The chemical problem at this site is to cover a surface of mixed character. The target, a BPSL0067 family protein from Betaproteobacteria (possibly a single domain of it), offers strands and loops in which aromatic and aliphatic side chains lie beside positive charges and exposed backbone. An antibody Fv has to accommodate them all at once. Every structure and binding effect described here is inferred by computation, and none has been observed in an experiment.

Target sequence: MWKKGARVKGNNSIRPGTAIATFDSRGKYYGHAAIYINQTAAGINVYDQWNGMPLHYRPIFFKGHGYVSNDGDQFYVIE

Starting Fv: VH: EVKLVESGPELKKPGETVKISCKASGFTFTDYSINWVKQAPGKGLKWMGWIDTEDGEPTYADDFKGRFAFSLETSASTAYLQINNLKNEDTATYFCARNEDGETYLAYWGQGTTLTVSS VL: DIVMTQAPATLSVTPGDRVSLSCRASQSIRSVLYWYQQKSHESPRLLLKYAKYLASGIPSRFSGSGSGSDFTLTINSVEPEDVGMYYCQNWNDDVLTFGGGTKLEIK

Here is the predicted structure of the unmutated complex.
Amino acid sequence: MWKKGARVKGNNSIRPGTAIATFDSRGKYYGHAAIYINQTAAGINVYDQWNGMPLHYRPIFFKGHGYVSNDGDQFYVIE
Amino acid sequence: EVKLVESGPELKKPGETVKISCKASGFTFTDYSINWVKQAPGKGLKWMGWIDTEDGEPTYADDFKGRFAFSLETSASTAYLQINNLKNEDTATYFCARNEDGETYLAYWGQGTTLTVSS
Amino acid sequence: DIVMTQAPATLSVTPGDRVSLSCRASQSIRSVLYWYQQKSHESPRLLLKYAKYLASGIPSRFSGSGSGSDFTLTINSVEPEDVGMYYCQNWNDDVLTFGGGTKLEIK
């Protein structure tokens, strides 16, 4: 069972390859999961499957666009 | 159908100001950032930056920090590019563009606004 | 910042030719490389995503290859309608970068 860990945004301790995800108010996985690579001012660079594409490298931007899976502010380490 | 419709051609003199509009339809405007791209005559595409349509915060590429301002009119689903103190090198076609959901390629483009700056 | 270098600057071909356009990045960009076509007096159109995946509605004569820093767009059999500019594009470290472009023209 996945548990909500530390918030990703601004967290320099997260190692590349760490699993991250969005979680609901009960602390249960809800939405999207990805493999953390690093982060920049604009977002979290990840490997994930998105838009029907195979696993690929892309940013999940911090400035949300109203979607949980596209809002880097809402990602936490999976524990 | 996602559409981006830009304002018409502009003819200006050096030192003047221009404001180019990009009206969006077919998607929830505040869900996607709007990018601006410059193309000088006979030249390639140059990314100017983007504006977050949720909070209106712009990000400018290094070469466009200064005389260039991005803004929004959310109630009209419209993004704006303002260029102050126009120079001859501002002569170009300016495109607005939107990325595909969760991606960094520009899937949807406006038709471009041609700006001519001449004395 | 990443520098994207396209070659050749101009490519003059005969319809039916198999042609290749080069895009090189100044450092590894993994497969974060997109290709656009821009016909005269038109907006750019997305051709390929992530180096090799065709965008919706793009004919199968277009294909792409490469990873890391060296990428190729191939048109298997050029048609007269393929005349125009071709740009590669990357996103890296919050910066969107286009290559300088390759002009494809018919002899």

Binder residues are marked VH or VL and numbered sequentially along each chain. Each candidate is made from, and compared with, the best design so far, called the reference. The starting Fv is the first reference.

## Candidate 1: VH position 101

In comparison to the reference, the binder that swaps VH aspartate 101 to asparagine shows essentially no change in predicted affinity. In CDR-H3, the aspartate forms a backbone hydrogen bond to the target's Trp50. Asparagine keeps it and adds bonds to the target's Asn51 and Asn70, while VH Asp31 comes against the target's Gly66. The extra contacts bring no net benefit, perhaps because polar groups must give up water to make them. The swap is not kept.

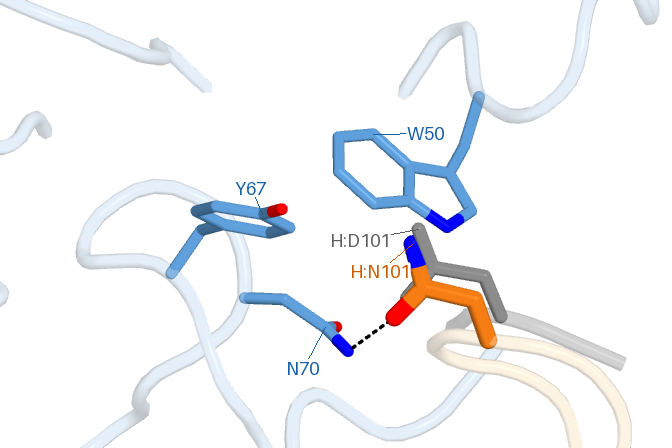
VH aspartate 101 to asparagine, with the old side chain in gray, the new one in orange and the target's Trp50, Tyr67 and Asn70 in blue. In every panel, a dashed line is a polar contact in that particular model; the text counts only contacts that most of the models share.

## Candidate 2: VL position 94

Evaluating VL aspartate 94 to leucine suggests poorer binding. This CDR-L3 aspartate hydrogen-bonds to the target's Thr40 and to the backbone of its Ala41 and Ala42, and also rests against Ala42. A carboxylate suits such a cluster of donors, whereas a leucine side chain cannot accept a hydrogen bond. The variant has no reliably modelled position on the target, so the loss of this anchor is only a likely explanation. The aspartate stays.

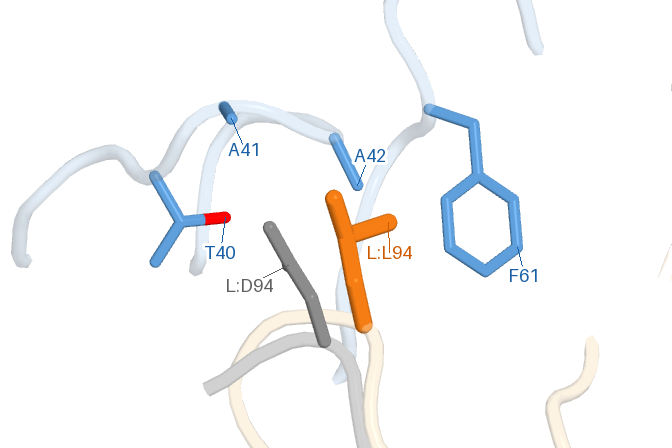
VL aspartate 94 to leucine, overlaid on the earlier design's pose, with the target's Thr40, Ala41, Ala42 and Phe61.

## Candidate 3: VL position 53

Swapping VL tyrosine 53 to arginine leaves predicted binding about where it was. The CDR-L2 tyrosine lies against the target's Met53 and Pro54, and arginine retains only the methionine contact. Elsewhere, VH Asp55 gains a salt bridge to the target's Lys63. Either these changes offset each other or neither matters much. The reference stands.

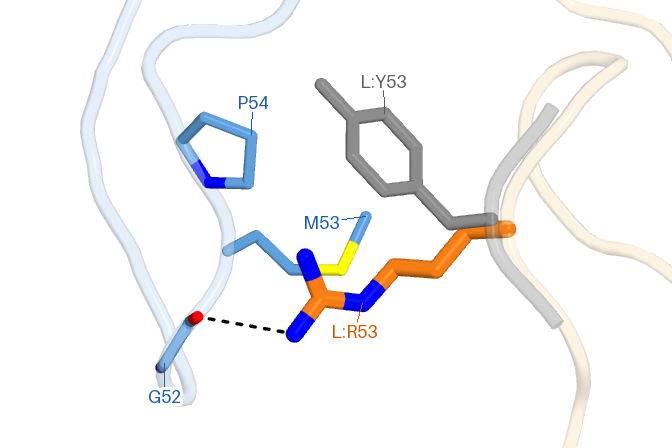
VL tyrosine 53 to arginine, beside the target's Gly52, Met53 and Pro54.

## Candidate 4: VH position 102

Measured against the reference by computation, the VH glycine 102 to arginine variant ranks far lower for binding. The glycine, in CDR-H3, makes a backbone hydrogen bond to the target's Arg58. The variant cannot be placed with confidence, so its contacts are unknown. Plausibly, a long side chain crowds a close backbone approach, and it also brings positive charge near that target arginine. Glycine is retained.

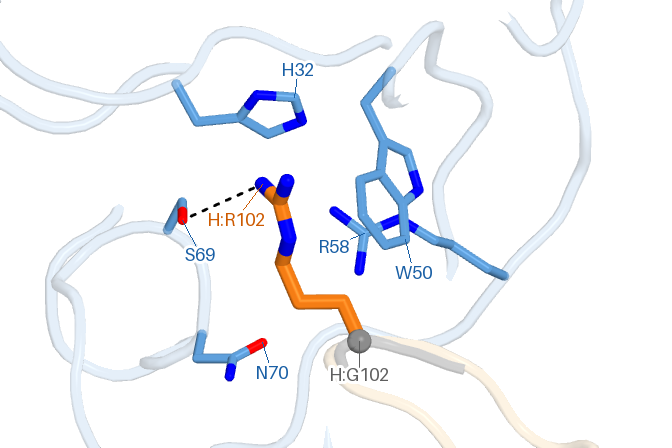
VH glycine 102 to arginine, with the target's His32, Trp50, Arg58, Ser69 and Asn70.

## Candidate 5: VL position 30

Given the swap of VL arginine 30 to lysine, the variant is expected to roughly equal the reference in binding. The CDR-L1 arginine hydrogen-bonds to the target's Tyr47 and lies along its Tyr57. Lysine gives up the hydrogen bond but still meets Tyr57. That bond therefore seems dispensable, at least when the side chain remains long and positive. With nothing gained, arginine stays.

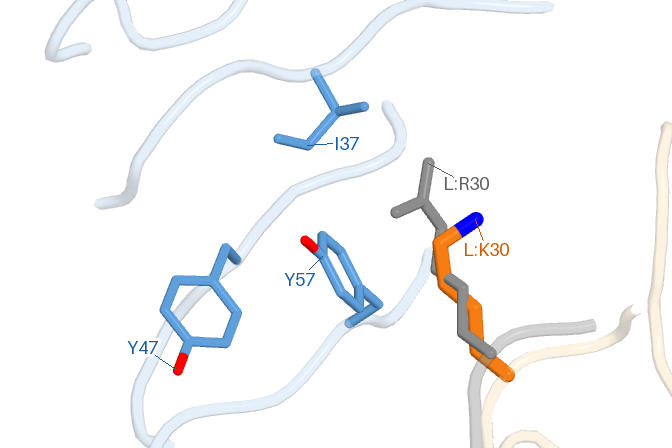
VL arginine 30 to lysine, near the target's Ile37, Tyr47 and Tyr57.

## Candidate 6: VL position 53

Introduced into the binder, VL tyrosine 53 to phenylalanine largely conserves the predicted affinity. Phenylalanine covers the target's Met53 and Pro54 as tyrosine does, so the hydroxyl appears to contribute little. Together with the arginine result, this suggests a tolerant position. The swap is not carried forward.

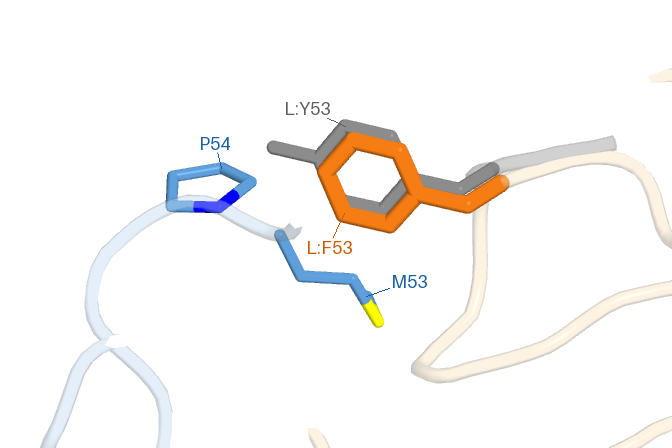
VL tyrosine 53 to phenylalanine, with the target's Met53 and Pro54.

## Candidate 7: VH position 50

Relative to the reference, the binder carrying VH tryptophan 50 to lysine shows a loss of computed affinity. The CDR-H2 tryptophan sits against the target's Phe61, whereas lysine finds no lasting partner. VH Asp52 and VH Glu54 gain hydrogen bonds to the target's His65, but VL Asp94 loses its bonds to the target's Thr40, Ala41 and Ala42. The broad ring may thus both bury nonpolar surface and help seat the neighboring light chain loop. Tryptophan remains.

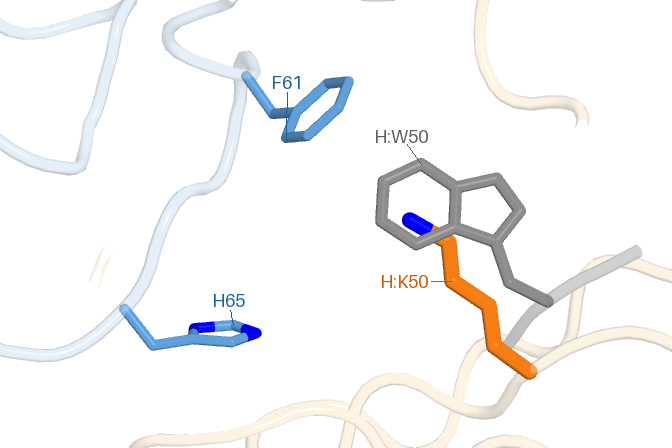
VH tryptophan 50 to lysine, with the target's Phe61 and His65.

## Candidate 8: VH positions 54 and 104

Assessing VH glutamate 54 to aspartate together with VH threonine 104 to proline suggests better binding. VH position 54, in CDR-H2, only grazes the target, at Gly64 before and Lys63 after. In CDR-H3, proline lies against the target's Pro59 and Phe61, as threonine did. Nearby, VH Glu103 gains a salt bridge to the target's Arg58, while VH Gly102 loses its backbone bond to that residue.

Proline's nonpolar ring suits its neighbors and may stiffen the loop, but neither swap is tested alone, so the credit belongs to the pair. This candidate becomes the reference.

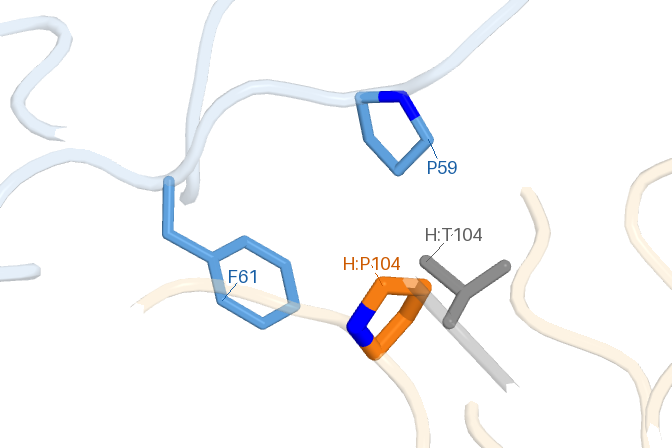
VH threonine 104 to proline, with the target's Pro59 and Phe61.

## Candidate 9: VL position 30

Swapping VL arginine 30 to tryptophan pushes predicted binding downward. Tryptophan keeps contact with the target's Tyr57 and drops the hydrogen bond to its Tyr47. Lysine did the same without penalty in the earlier reference, so the contacts alone do not explain the decline. The missing charge or the rigid bulk may be responsible. The swap is discarded.

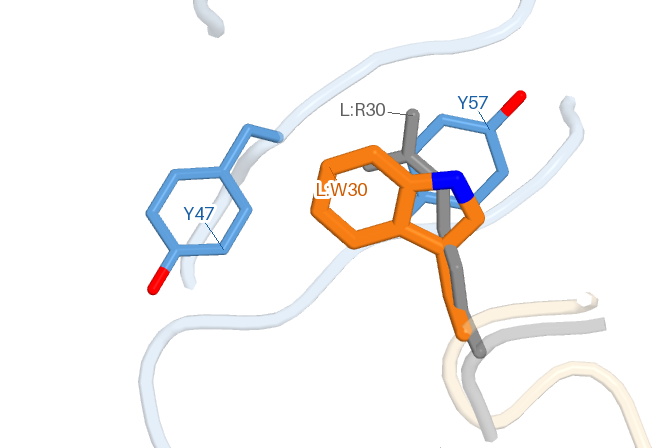
VL arginine 30 to tryptophan, with the target's Tyr47 and Tyr57.

## Candidate 10: VH positions 52 and 101

Benchmarked against the reference, the variant with VH aspartate 52 to arginine and VH aspartate 101 to leucine ranks far lower for predicted binding. In the reference, VH Asp52 of CDR-H2 forms a salt bridge with the target's Lys63, and VH Asp101 only brushes the target's His65, Tyr67 and Asn70. The variant yields no trustworthy arrangement on the target. Arginine could repel the lysine, and leucine could suit its polar surroundings poorly, but the two effects cannot be separated. Neither swap is kept.

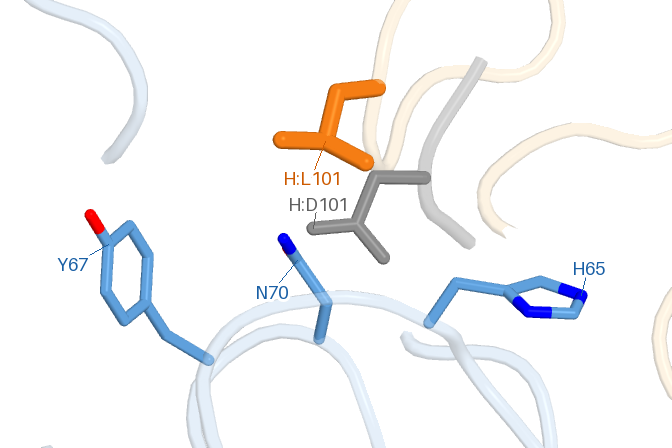
VH aspartate 101 to leucine, with the target's His65, Tyr67 and Asn70.

## Candidate 11: VL position 30

With VL arginine 30 to threonine, the variant is expected to fall short of the reference in binding. Threonine also touches the target's Tyr57 without bonding to its Tyr47. Since a small and a large neutral residue both fare worse, while lysine holds level, the likeliest preference is for a long, flexible, positive side chain. Such a group can interact favorably with a tyrosine ring. Arginine stays.

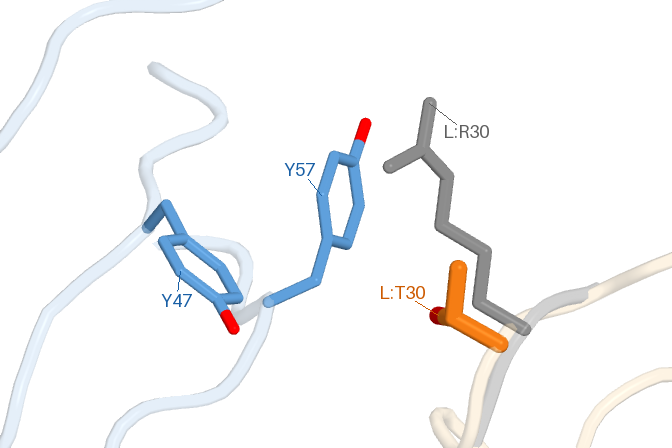
VL arginine 30 to threonine, with the target's Tyr47 and Tyr57.

## Candidate 12: VH position 103

Placed in the binder, VH glutamate 103 to glutamine improves the predicted affinity. The CDR-H3 glutamate rests against the target's Trp50 and forms a salt bridge with its Arg58. Glutamine lies against both and hydrogen-bonds to the backbone of the target's Pro59. An amide can donate a hydrogen bond, which a carboxylate cannot, and it is less costly to bury. These advantages apparently outweigh the salt bridge. This candidate becomes the reference.

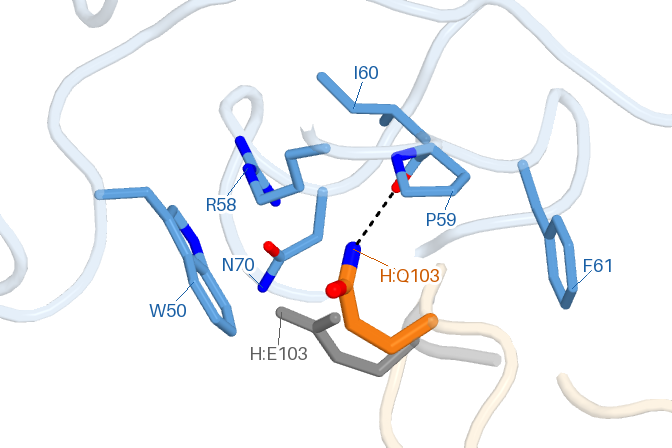
VH glutamate 103 to glutamine, among the target's Trp50, Arg58, Pro59, Ile60, Phe61 and Asn70.

## Candidate 13: VH position 101

Compared with the reference, the binder carrying VH aspartate 101 to serine shows a gain in predicted affinity. In this reference, the aspartate lies against the target's Gly64 and His65 and hydrogen-bonds to the backbone of its His65 and Gly66. Serine keeps only the His65 bond, and VH Asp31 loses its own backbone bond to that histidine.

The reduced contacts do not account for the gain. Asparagine made little difference in the starting design, so small size may matter as well as the removal of charge. This candidate becomes the reference.

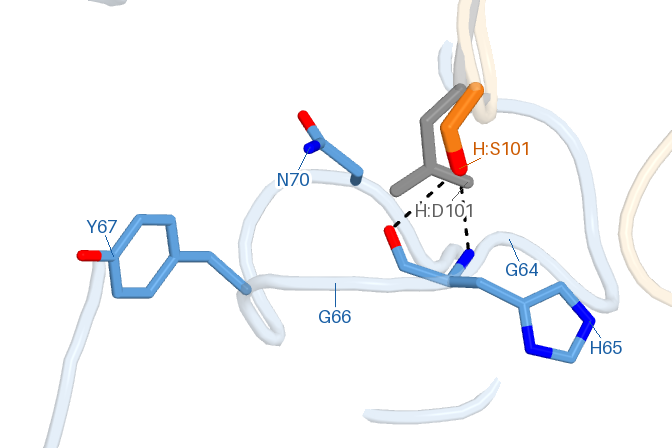
VH aspartate 101 to serine, with the target's Gly64, His65, Gly66, Tyr67 and Asn70.

## Candidate 14: VH position 102

Evaluating VH glycine 102 to aspartate suggests much poorer binding. The glycine now shares a backbone-to-backbone hydrogen bond with the target's Phe61. Aspartate preserves it and adds contact with the same residue, but the surroundings loosen. VH Ser101 loses its bond to the target's His65, VH Gln103 parts from the target's Arg58, and VL Val32 parts from the target's Pro59. Since both charges fare badly here, the loop probably needs glycine's small size or backbone freedom. The swap is rejected.

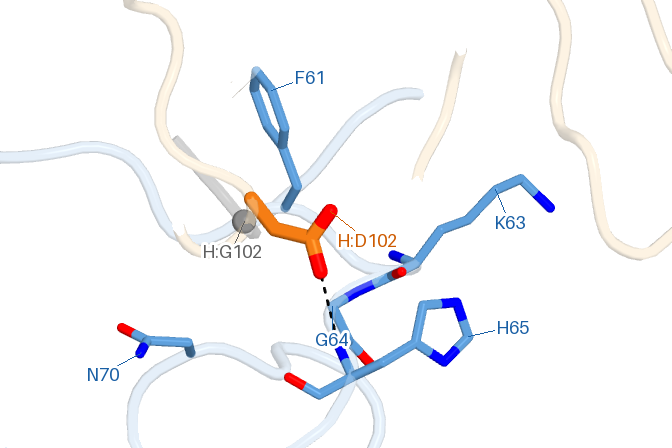
VH glycine 102 to aspartate, with the target's Phe61, Lys63, Gly64, His65 and Asn70.

## Candidate 15: VH position 104

Swapping VH proline 104 to isoleucine pushes predicted binding sharply downward. Proline meets the target's Pro59 and Phe61, whereas isoleucine meets only Phe61. VH Gln103 also loses its contact with the target's Arg58 and its bond to the Pro59 backbone. Nonpolar character alone seems insufficient, and the compact ring probably holds the adjacent glutamine in place. Proline stays.

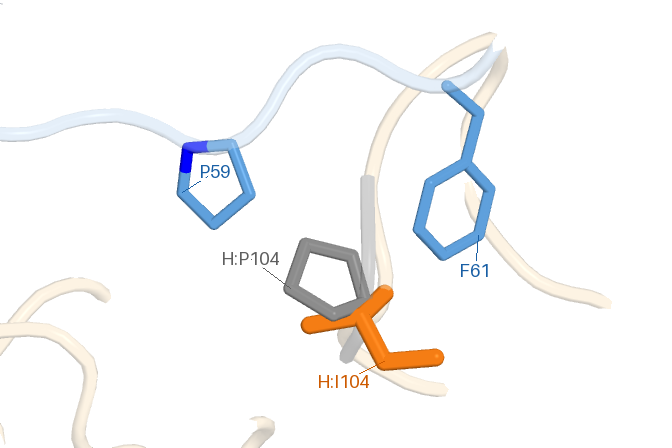
VH proline 104 to isoleucine, with the target's Pro59 and Phe61.

## The resulting design

Candidate 13 is the best overall and is predicted to bind far better than the starting Fv, with a confidently modelled interface. It carries four swaps, all in VH: glutamate 54 to aspartate, aspartate 101 to serine, glutamate 103 to glutamine and threonine 104 to proline.

Final Fv: VH: EVKLVESGPELKKPGETVKISCKASGFTFTDYSINWVKQAPGKGLKWMGWIDTDDGEPTYADDFKGRFAFSLETSASTAYLQINNLKNEDTATYFCARNESGQPYLAYWGQGTTLTVSS VL: DIVMTQAPATLSVTPGDRVSLSCRASQSIRSVLYWYQQKSHESPRLLLKYAKYLASGIPSRFSGSGSGSDFTLTINSVEPEDVGMYYCQNWNDDVLTFGGGTKLEIK

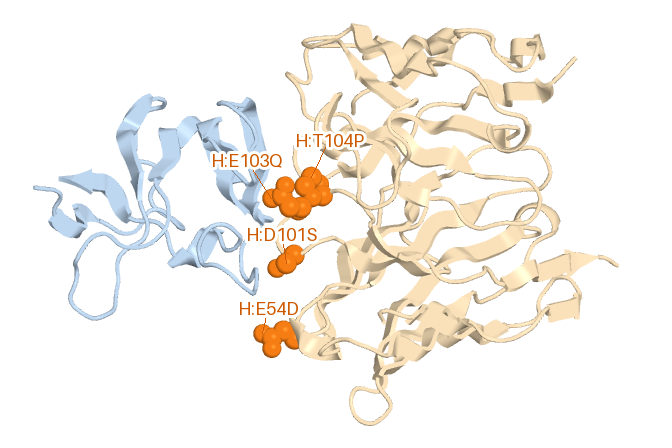
The whole final complex, with the target in pale blue, the binder in pale orange and the side chains that differ from the start as orange spheres.

## What the target asks of a binder

The predictions favor a closely fitted CDR-H3 along the target's Arg58 to His65. That means a small polar serine at VH 101, glycine at VH 102, a neutral amide at VH 103 and proline at VH 104. The target's Pro59 and Phe61 form a nonpolar center, covered by that proline and by the untested VL Trp91.

Around this center, the predictions favor aspartate at VL 94 for the target's Thr40 to Ala42, tryptophan at VH 50 (which ends up against the target's Ala42), and arginine or lysine at VL 30 for the target's Tyr57. VH Asp52 and VH Asp55 pair with the target's Lys63, although neither is tested alone. VL 53 accepts tyrosine, phenylalanine or arginine.

The swaps to avoid, by the same predictions, are those that put a charged side chain at VH 102, isoleucine at VH 104, lysine at VH 50, leucine at VL 94, or tryptophan or threonine at VL 30. Arginine at VH 52 combined with leucine at VH 101 is also disfavored.